# Reading a nanobody interface, mutation by mutation

The target is the Aerococcus PTS cellobiose transporter subunit IIB: MKKVLIVCAGGMSSSLVAKKATALFQTAGKAIEVNATSVYAGQKAIEDDQFDLYLVSPQTRMFFDQLAKFANRMHKPIAKIPPQAYVPLPRQTQMLADLIEVHLENR

The starting binder is a nanobody: QVQLVETGGGLVQPGGSLRLSCTASGFPFWIYSMNWVRQAPGKGLEWLSGISDLSDEISYADSVKGRFTISRDNAKNTLYLQMNSLQPDDTAVYFCARPKRAQNGLGLDGTAYWGQGTQVTVSS

The site spans helices, a strand and adjoining loops of the target. In the binder's CDR1, Trp30, Ile31 and Tyr32 cover a mostly hydrophobic patch formed by target Pro82, Met95, Asp98, Leu99 and Val102. In CDR2, Leu54 lies against target Lys80 and Pro82, while Asp56 pairs with target Arg61 and Lys80. In CDR3, Arg101 meets target Asn106, and Gln103 reaches target Pro77, Ile78 and His103.

All structures and binding outcomes here come from computation, with nothing measured. Residues are numbered sequentially along each chain, without an antibody numbering scheme. Each trial mutates the best binder so far, called the reference, and is compared with it.

## 1. What does Asp56Tyr + Arg101Ser do?

Predicted affinity increases, and this variant becomes the reference. In CDR2, Tyr56 gives up the salt bridges to target Arg61 and Lys80. In CDR3, Ser101 hydrogen-bonds to target Asn106, where arginine only packed. Binder Tyr32 and Ala102 gain hydrogen bonds to the backbone of target Arg107, while Ile31 loses target Asp98 and Leu54 loses target Lys80. The smaller serine may let the target's end draw closer, but this trial does not separate the mutations.

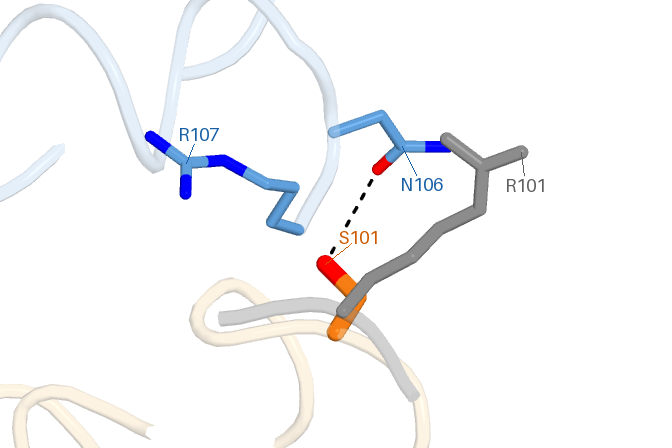
Arg101Ser beside target Asn106 and Arg107, with the old side chain gray, the new one orange and target residues blue. Only one of the repeated predictions is pictured each time, with dashes for its possible hydrogen bonds; the description keeps to bonds found in a majority of the models.

## 2. How does Ala102Gln fare?

Predicted affinity decreases sharply, so the reference stays. Binder Ala102, in CDR3, makes a backbone-to-backbone hydrogen bond with target Arg107, whereas the variant has no reliable binding geometry. Glutamine offers the same backbone atoms, which suggests that its longer side chain lacks room.

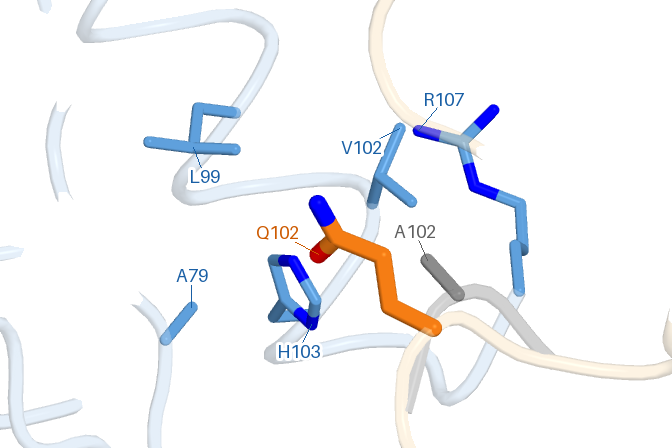
Ala102Gln laid onto the reference pose, with target Ala79, Leu99, Val102, His103 and Arg107.

## 3. What follows from Pro28Leu + Tyr32Ala?

A large decrease in predicted affinity follows, and these CDR1 mutations are dropped. Pro28 only grazes target Val102, but Tyr32 rests against target Val102 and Arg107 and hydrogen-bonds to the latter's backbone. The variant cannot be placed with confidence. Losing the tyrosine is a plausible cause, though replacing proline could also reshape the loop.

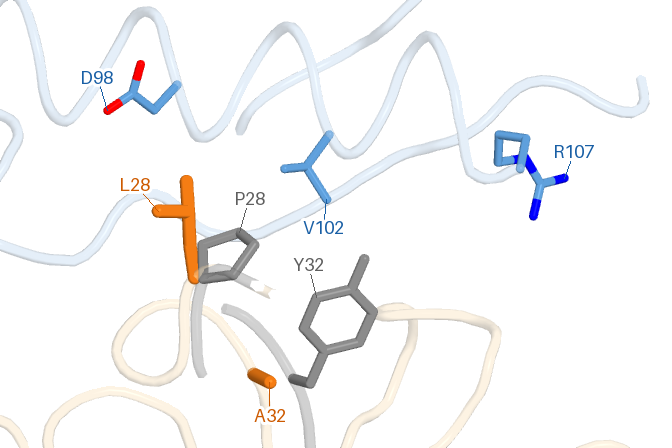
Pro28Leu + Tyr32Ala near target Asp98, Val102 and Arg107.

## 4. What happens with Tyr56Trp + Gln103Ser?

Predicted affinity decreases greatly, and neither mutation is kept. Binder Tyr56 has no steady partner, but Gln103 packs against target Pro77 and His103, hydrogen-bonding to that histidine and to the backbone of target Ile78. The variant's placement is uncertain. Serine may be too short for those bonds, and tryptophan's bulk may add a cost.

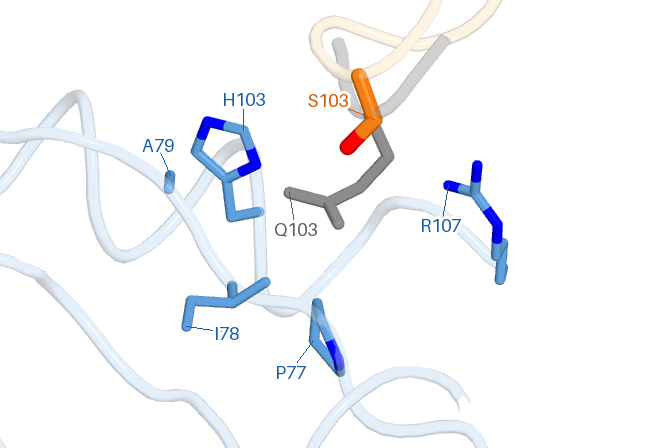
Gln103Ser with target Pro77, Ile78, Ala79, His103 and Arg107.

## 5. How does Ser101Gln + Ala102Trp compare?

The pair brings a steep decrease in predicted affinity and is set aside. In the reference, these small CDR3 residues hydrogen-bond to target Asn106 and Arg107. With both enlarged, no dependable complex emerges. Crowding would fit both this result and trial 2.

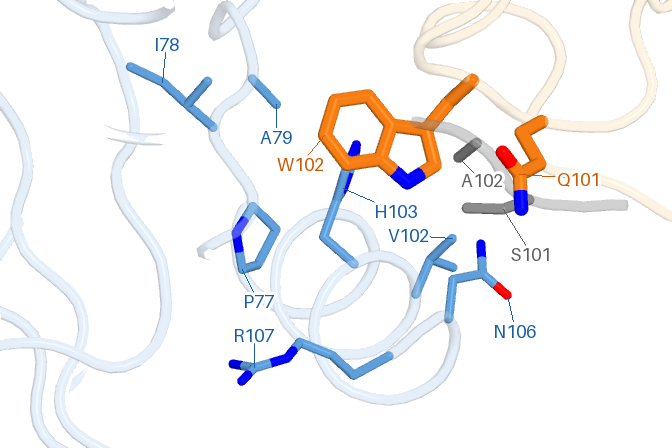
Ser101Gln + Ala102Trp among target residues including Val102, His103, Asn106 and Arg107.

## 6. What is the effect of Trp30His + Gln103Leu?

Predicted affinity decreases sharply, leaving the reference in place. Binder Trp30 covers target Pro82, Met95 and Leu99, and histidine is smaller and more polar. Leucine cannot reproduce the side-chain hydrogen bonds from binder Gln103 to target Ile78 and His103. Either change could explain why the variant finds no convincing fit.

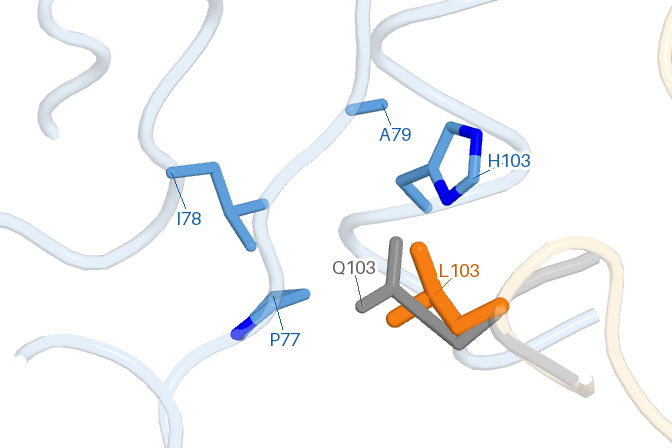
Gln103Leu laid onto the reference pose, beside target Pro77, Ile78, Ala79 and His103.

## 7. Where does Tyr56Thr + Gln103Asp lead?

It leads to a large decrease in predicted affinity and is discarded. Binder Tyr56 has no stable contact to lose, while Gln103 bonds to target Ile78 and His103. Aspartate is shorter, charged and lacks glutamine's hydrogen-bond donor, so it may suit this spot poorly. With the pose unresolved and threonine also present, that remains an inference.

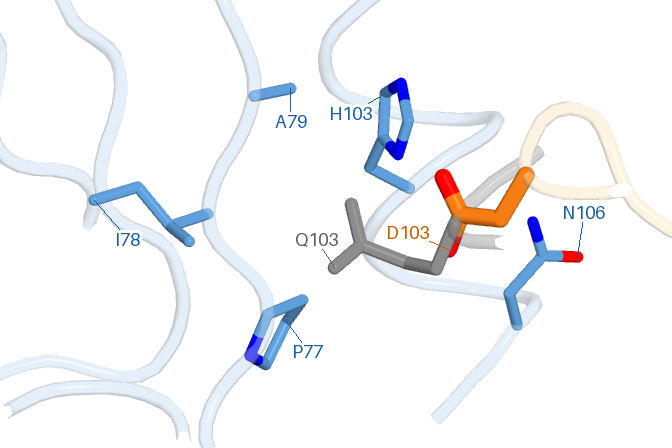
Gln103Asp with target Pro77, Ile78, Ala79, His103 and Asn106.

## 8. What does Trp30Tyr + Ile31Leu change?

Predicted affinity decreases greatly, and the reference holds. These CDR1 neighbours together cover target Pro82, Met95, Leu99 and Val102. Although the mutations keep an aromatic and an aliphatic side chain, the modelled binding mode becomes unreliable. The patch may depend on shape as well as hydrophobicity.

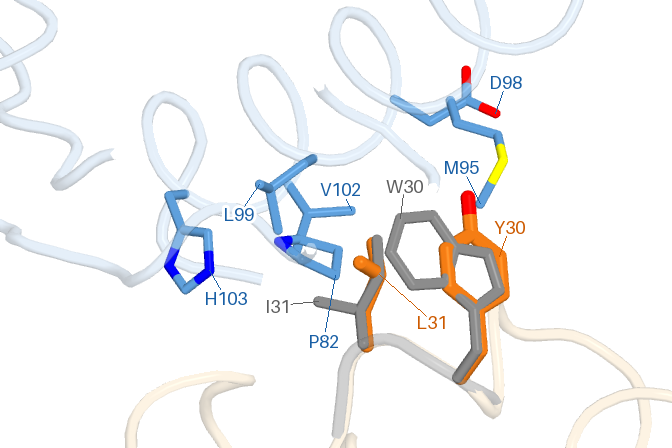
Trp30Tyr + Ile31Leu laid onto the reference pose, with target residues including Pro82, Met95, Leu99 and Val102.

## 9. How does Asp53Tyr + Asn104Gly fare?

Predicted affinity increases greatly, and both mutations enter the reference. In CDR2, Asp53 has no steady partner, whereas Tyr53 hydrogen-bonds to the backbone of target Lys80. Binder Leu54 regains target Lys80, binder Ala102 meets target His103, and binder Ser101 trades its bond to target Asn106 for packing against target Arg107.

CDR3 position 104 makes no lasting contact before or after. Tyrosine's reach probably helps, and glycine may let the loop settle, but neither mutation can take the credit alone.

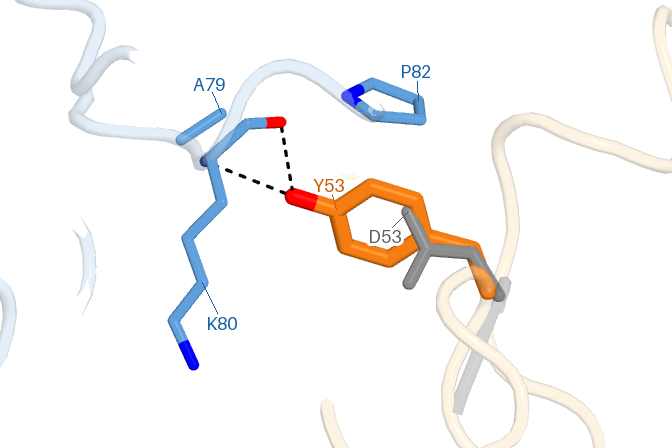
Asp53Tyr beside target Ala79, Lys80 and Pro82.

## 10. What happens with Trp30Met + Tyr53Glu?

A steep decrease in predicted affinity rules out the pair. In the reference, Trp30 lies on target Pro82 and Met95, and Tyr53 bonds to the backbone of target Lys80. The variant has no trustworthy pose. Replacing both rings with flexible chains may remove the broad surfaces that seat the binder.

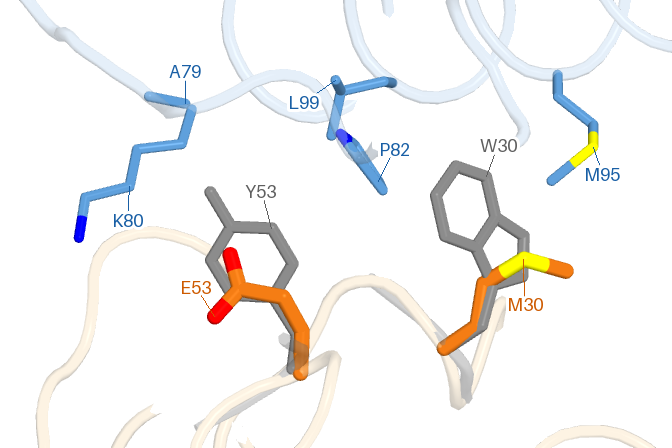
Trp30Met + Tyr53Glu laid onto the reference pose, with target Ala79, Lys80, Pro82, Met95 and Leu99.

## 11. What comes of Pro28Asn + Tyr32Phe?

Predicted affinity decreases sharply, and the reference is unchanged. Phenylalanine retains the ring that meets target Val102 and Arg107, but lacks the hydroxyl that probably bonds to that arginine's backbone. The variant's position is uncertain. As in trial 3, binder Pro28 also changes, so lost loop rigidity is another possible cause.

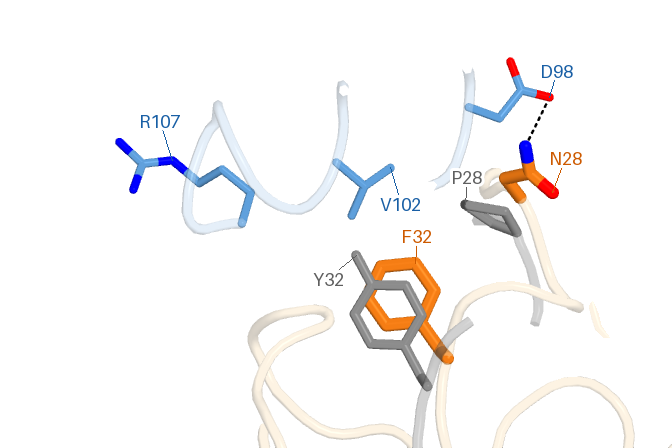
Pro28Asn + Tyr32Phe near target Asp98, Val102 and Arg107.

## 12. What does Gln103Leu do alone?

It causes a large decrease in predicted affinity and is not kept. Binder Gln103 combines packing with hydrogen bonds to target Ile78 and His103. Leucine is similar in size but nonpolar, and yields no reliable complex. This isolates position 103 and, alongside the serine and aspartate variants, suggests that both the amide and its reach matter.

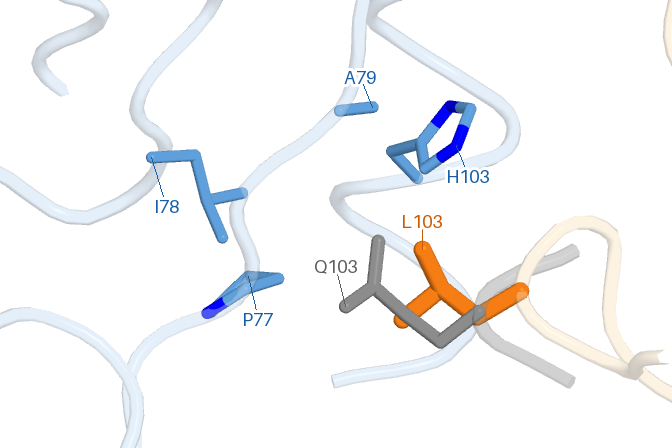
Gln103Leu beside target Pro77, Ile78, Ala79 and His103.

## 13. How does Trp30Phe + Ser101Asp compare?

Predicted affinity decreases greatly, so both mutations are dropped. Reference Trp30 contacts target Pro82 and Met95, and Ser101 touches target Arg107, but the variant cannot be placed reliably. Phenylalanine may cover too little surface, or aspartate may be costly to bury even near an arginine.

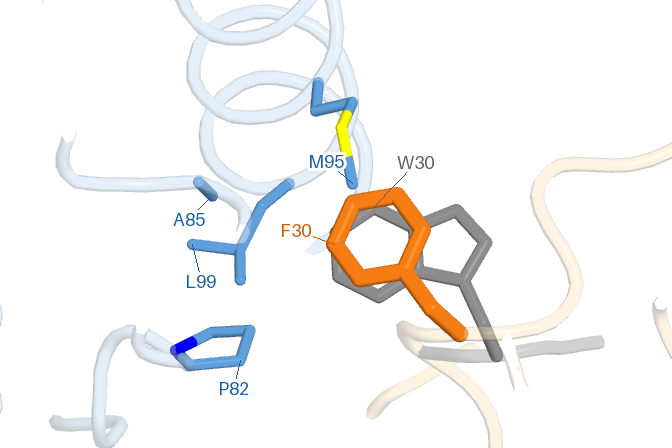
Trp30Phe with target Pro82, Ala85, Met95 and Leu99.

## 14. What is the effect of Tyr56Asp?

Predicted affinity increases, making this the new reference. Binder Tyr56 only brushes target Arg61 and Lys80, while aspartate, the starting residue, forms salt bridges with them. Complementary charge is the likely reason. It also suggests that the gain in trial 1 comes from Arg101Ser, although the surrounding sequence now differs.

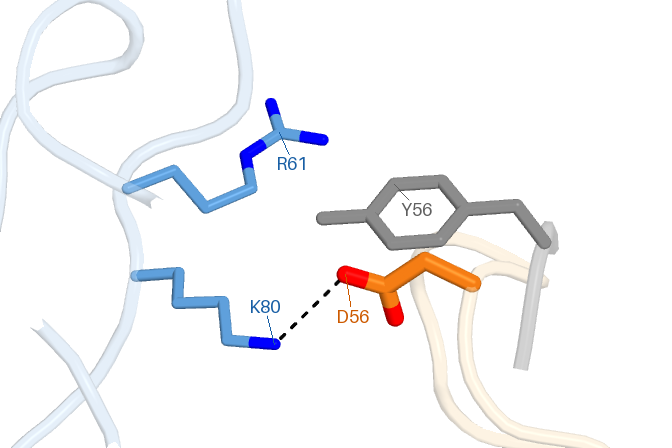
Tyr56Asp beside target Arg61 and Lys80.

## 15. What follows from Ser101Lys?

Predicted affinity decreases, and serine stays. Binder Ser101 lies against target Arg107, whereas lysine contacts target Asn106, as the starting arginine does. A long, positive side chain seems less suited to the close approach between CDR3 and the target's end.

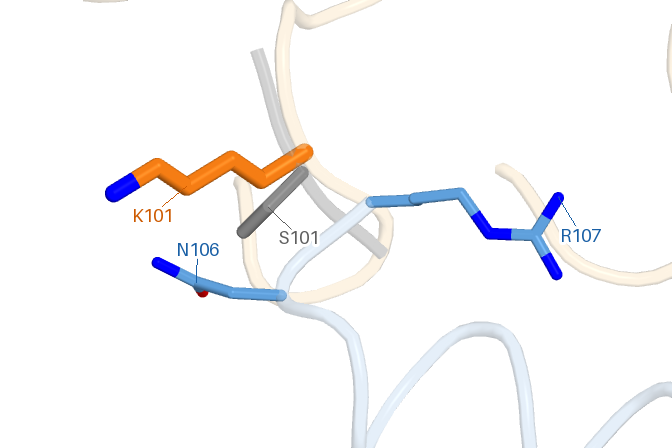
Ser101Lys beside target Asn106 and Arg107.

## 16. What does Trp30Tyr do alone?

The result is a decrease in predicted affinity, so tryptophan remains. Binder Trp30 spans target Pro82 and Met95. Tyrosine keeps the methionine contact and adds a hydrogen bond to its backbone, but loses the proline. The added bond apparently does not repay the lost packing.

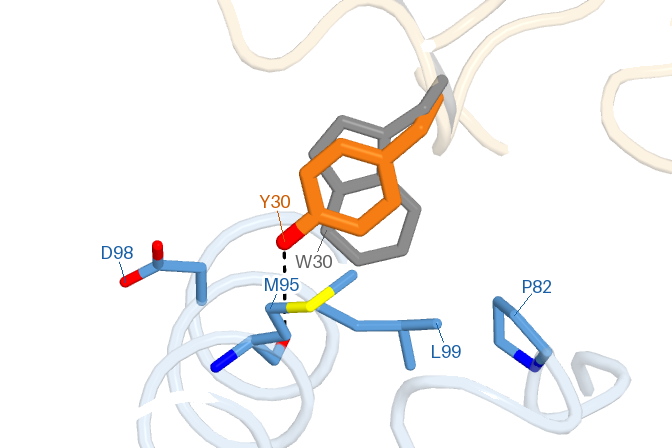
Trp30Tyr with target Pro82, Met95, Asp98 and Leu99.

## 17. Where does Trp30Leu + Ala102His lead?

Predicted affinity decreases sharply, and the reference stands. Leucine offers less surface than tryptophan to target Pro82 and Met95, while histidine adds bulk where the binder's backbone bonds to target Arg107. No clear binding mode emerges, and either mutation could be responsible.

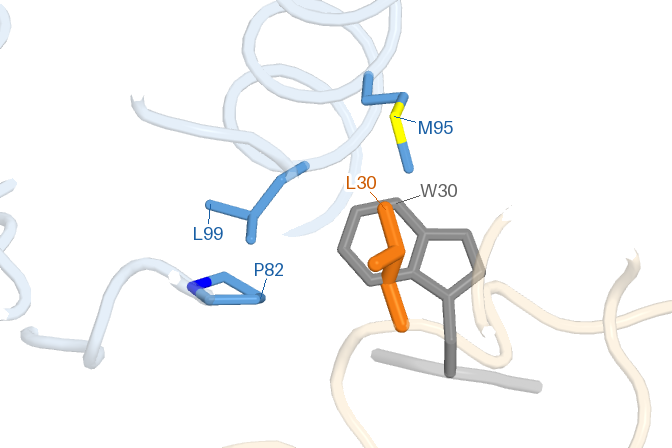
Trp30Leu with target Pro82, Met95 and Leu99.

## The best design and what this target wants

The top-ranked design is the reference from trial 14: QVQLVETGGGLVQPGGSLRLSCTASGFPFWIYSMNWVRQAPGKGLEWLSGISYLSDEISYADSVKGRFTISRDNAKNTLYLQMNSLQPDDTAVYFCARPKSAQGGLGLDGTAYWGQGTQVTVSS

It differs from the start by Asp53Tyr + Arg101Ser + Asn104Gly, with a large increase in predicted affinity and a confidently modelled interface.

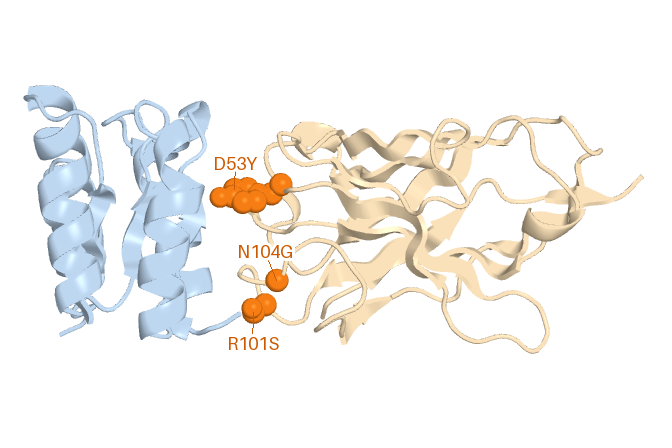
The final complex, with the target pale blue, the binder pale orange and side chains that differ from the start as orange spheres.

In CDR1, the predictions favor a broad Trp30 over target Pro82 and Met95, a hydrophobic Ile31 against target Leu99 and Val102, and Tyr32 bonding to the backbone of target Arg107. In CDR2, they favor Tyr53 and Leu54 against target Lys80 and Pro82, with an acidic Asp56 facing target Arg61 and Lys80. In CDR3, they favor small Ser101 and Ala102 beside target Arg107, and the Gln103 amide reaching target Ile78 and His103. Support for binder Pro28, Ile31, Tyr32, Tyr53 and Gly104 comes from paired mutations, and support for Leu54 from contacts alone.

The predictions argue against shrinking the binder's ring at position 30, adding bulk at 101 or 102, giving up the negative charge at 56, or replacing the glutamine at 103.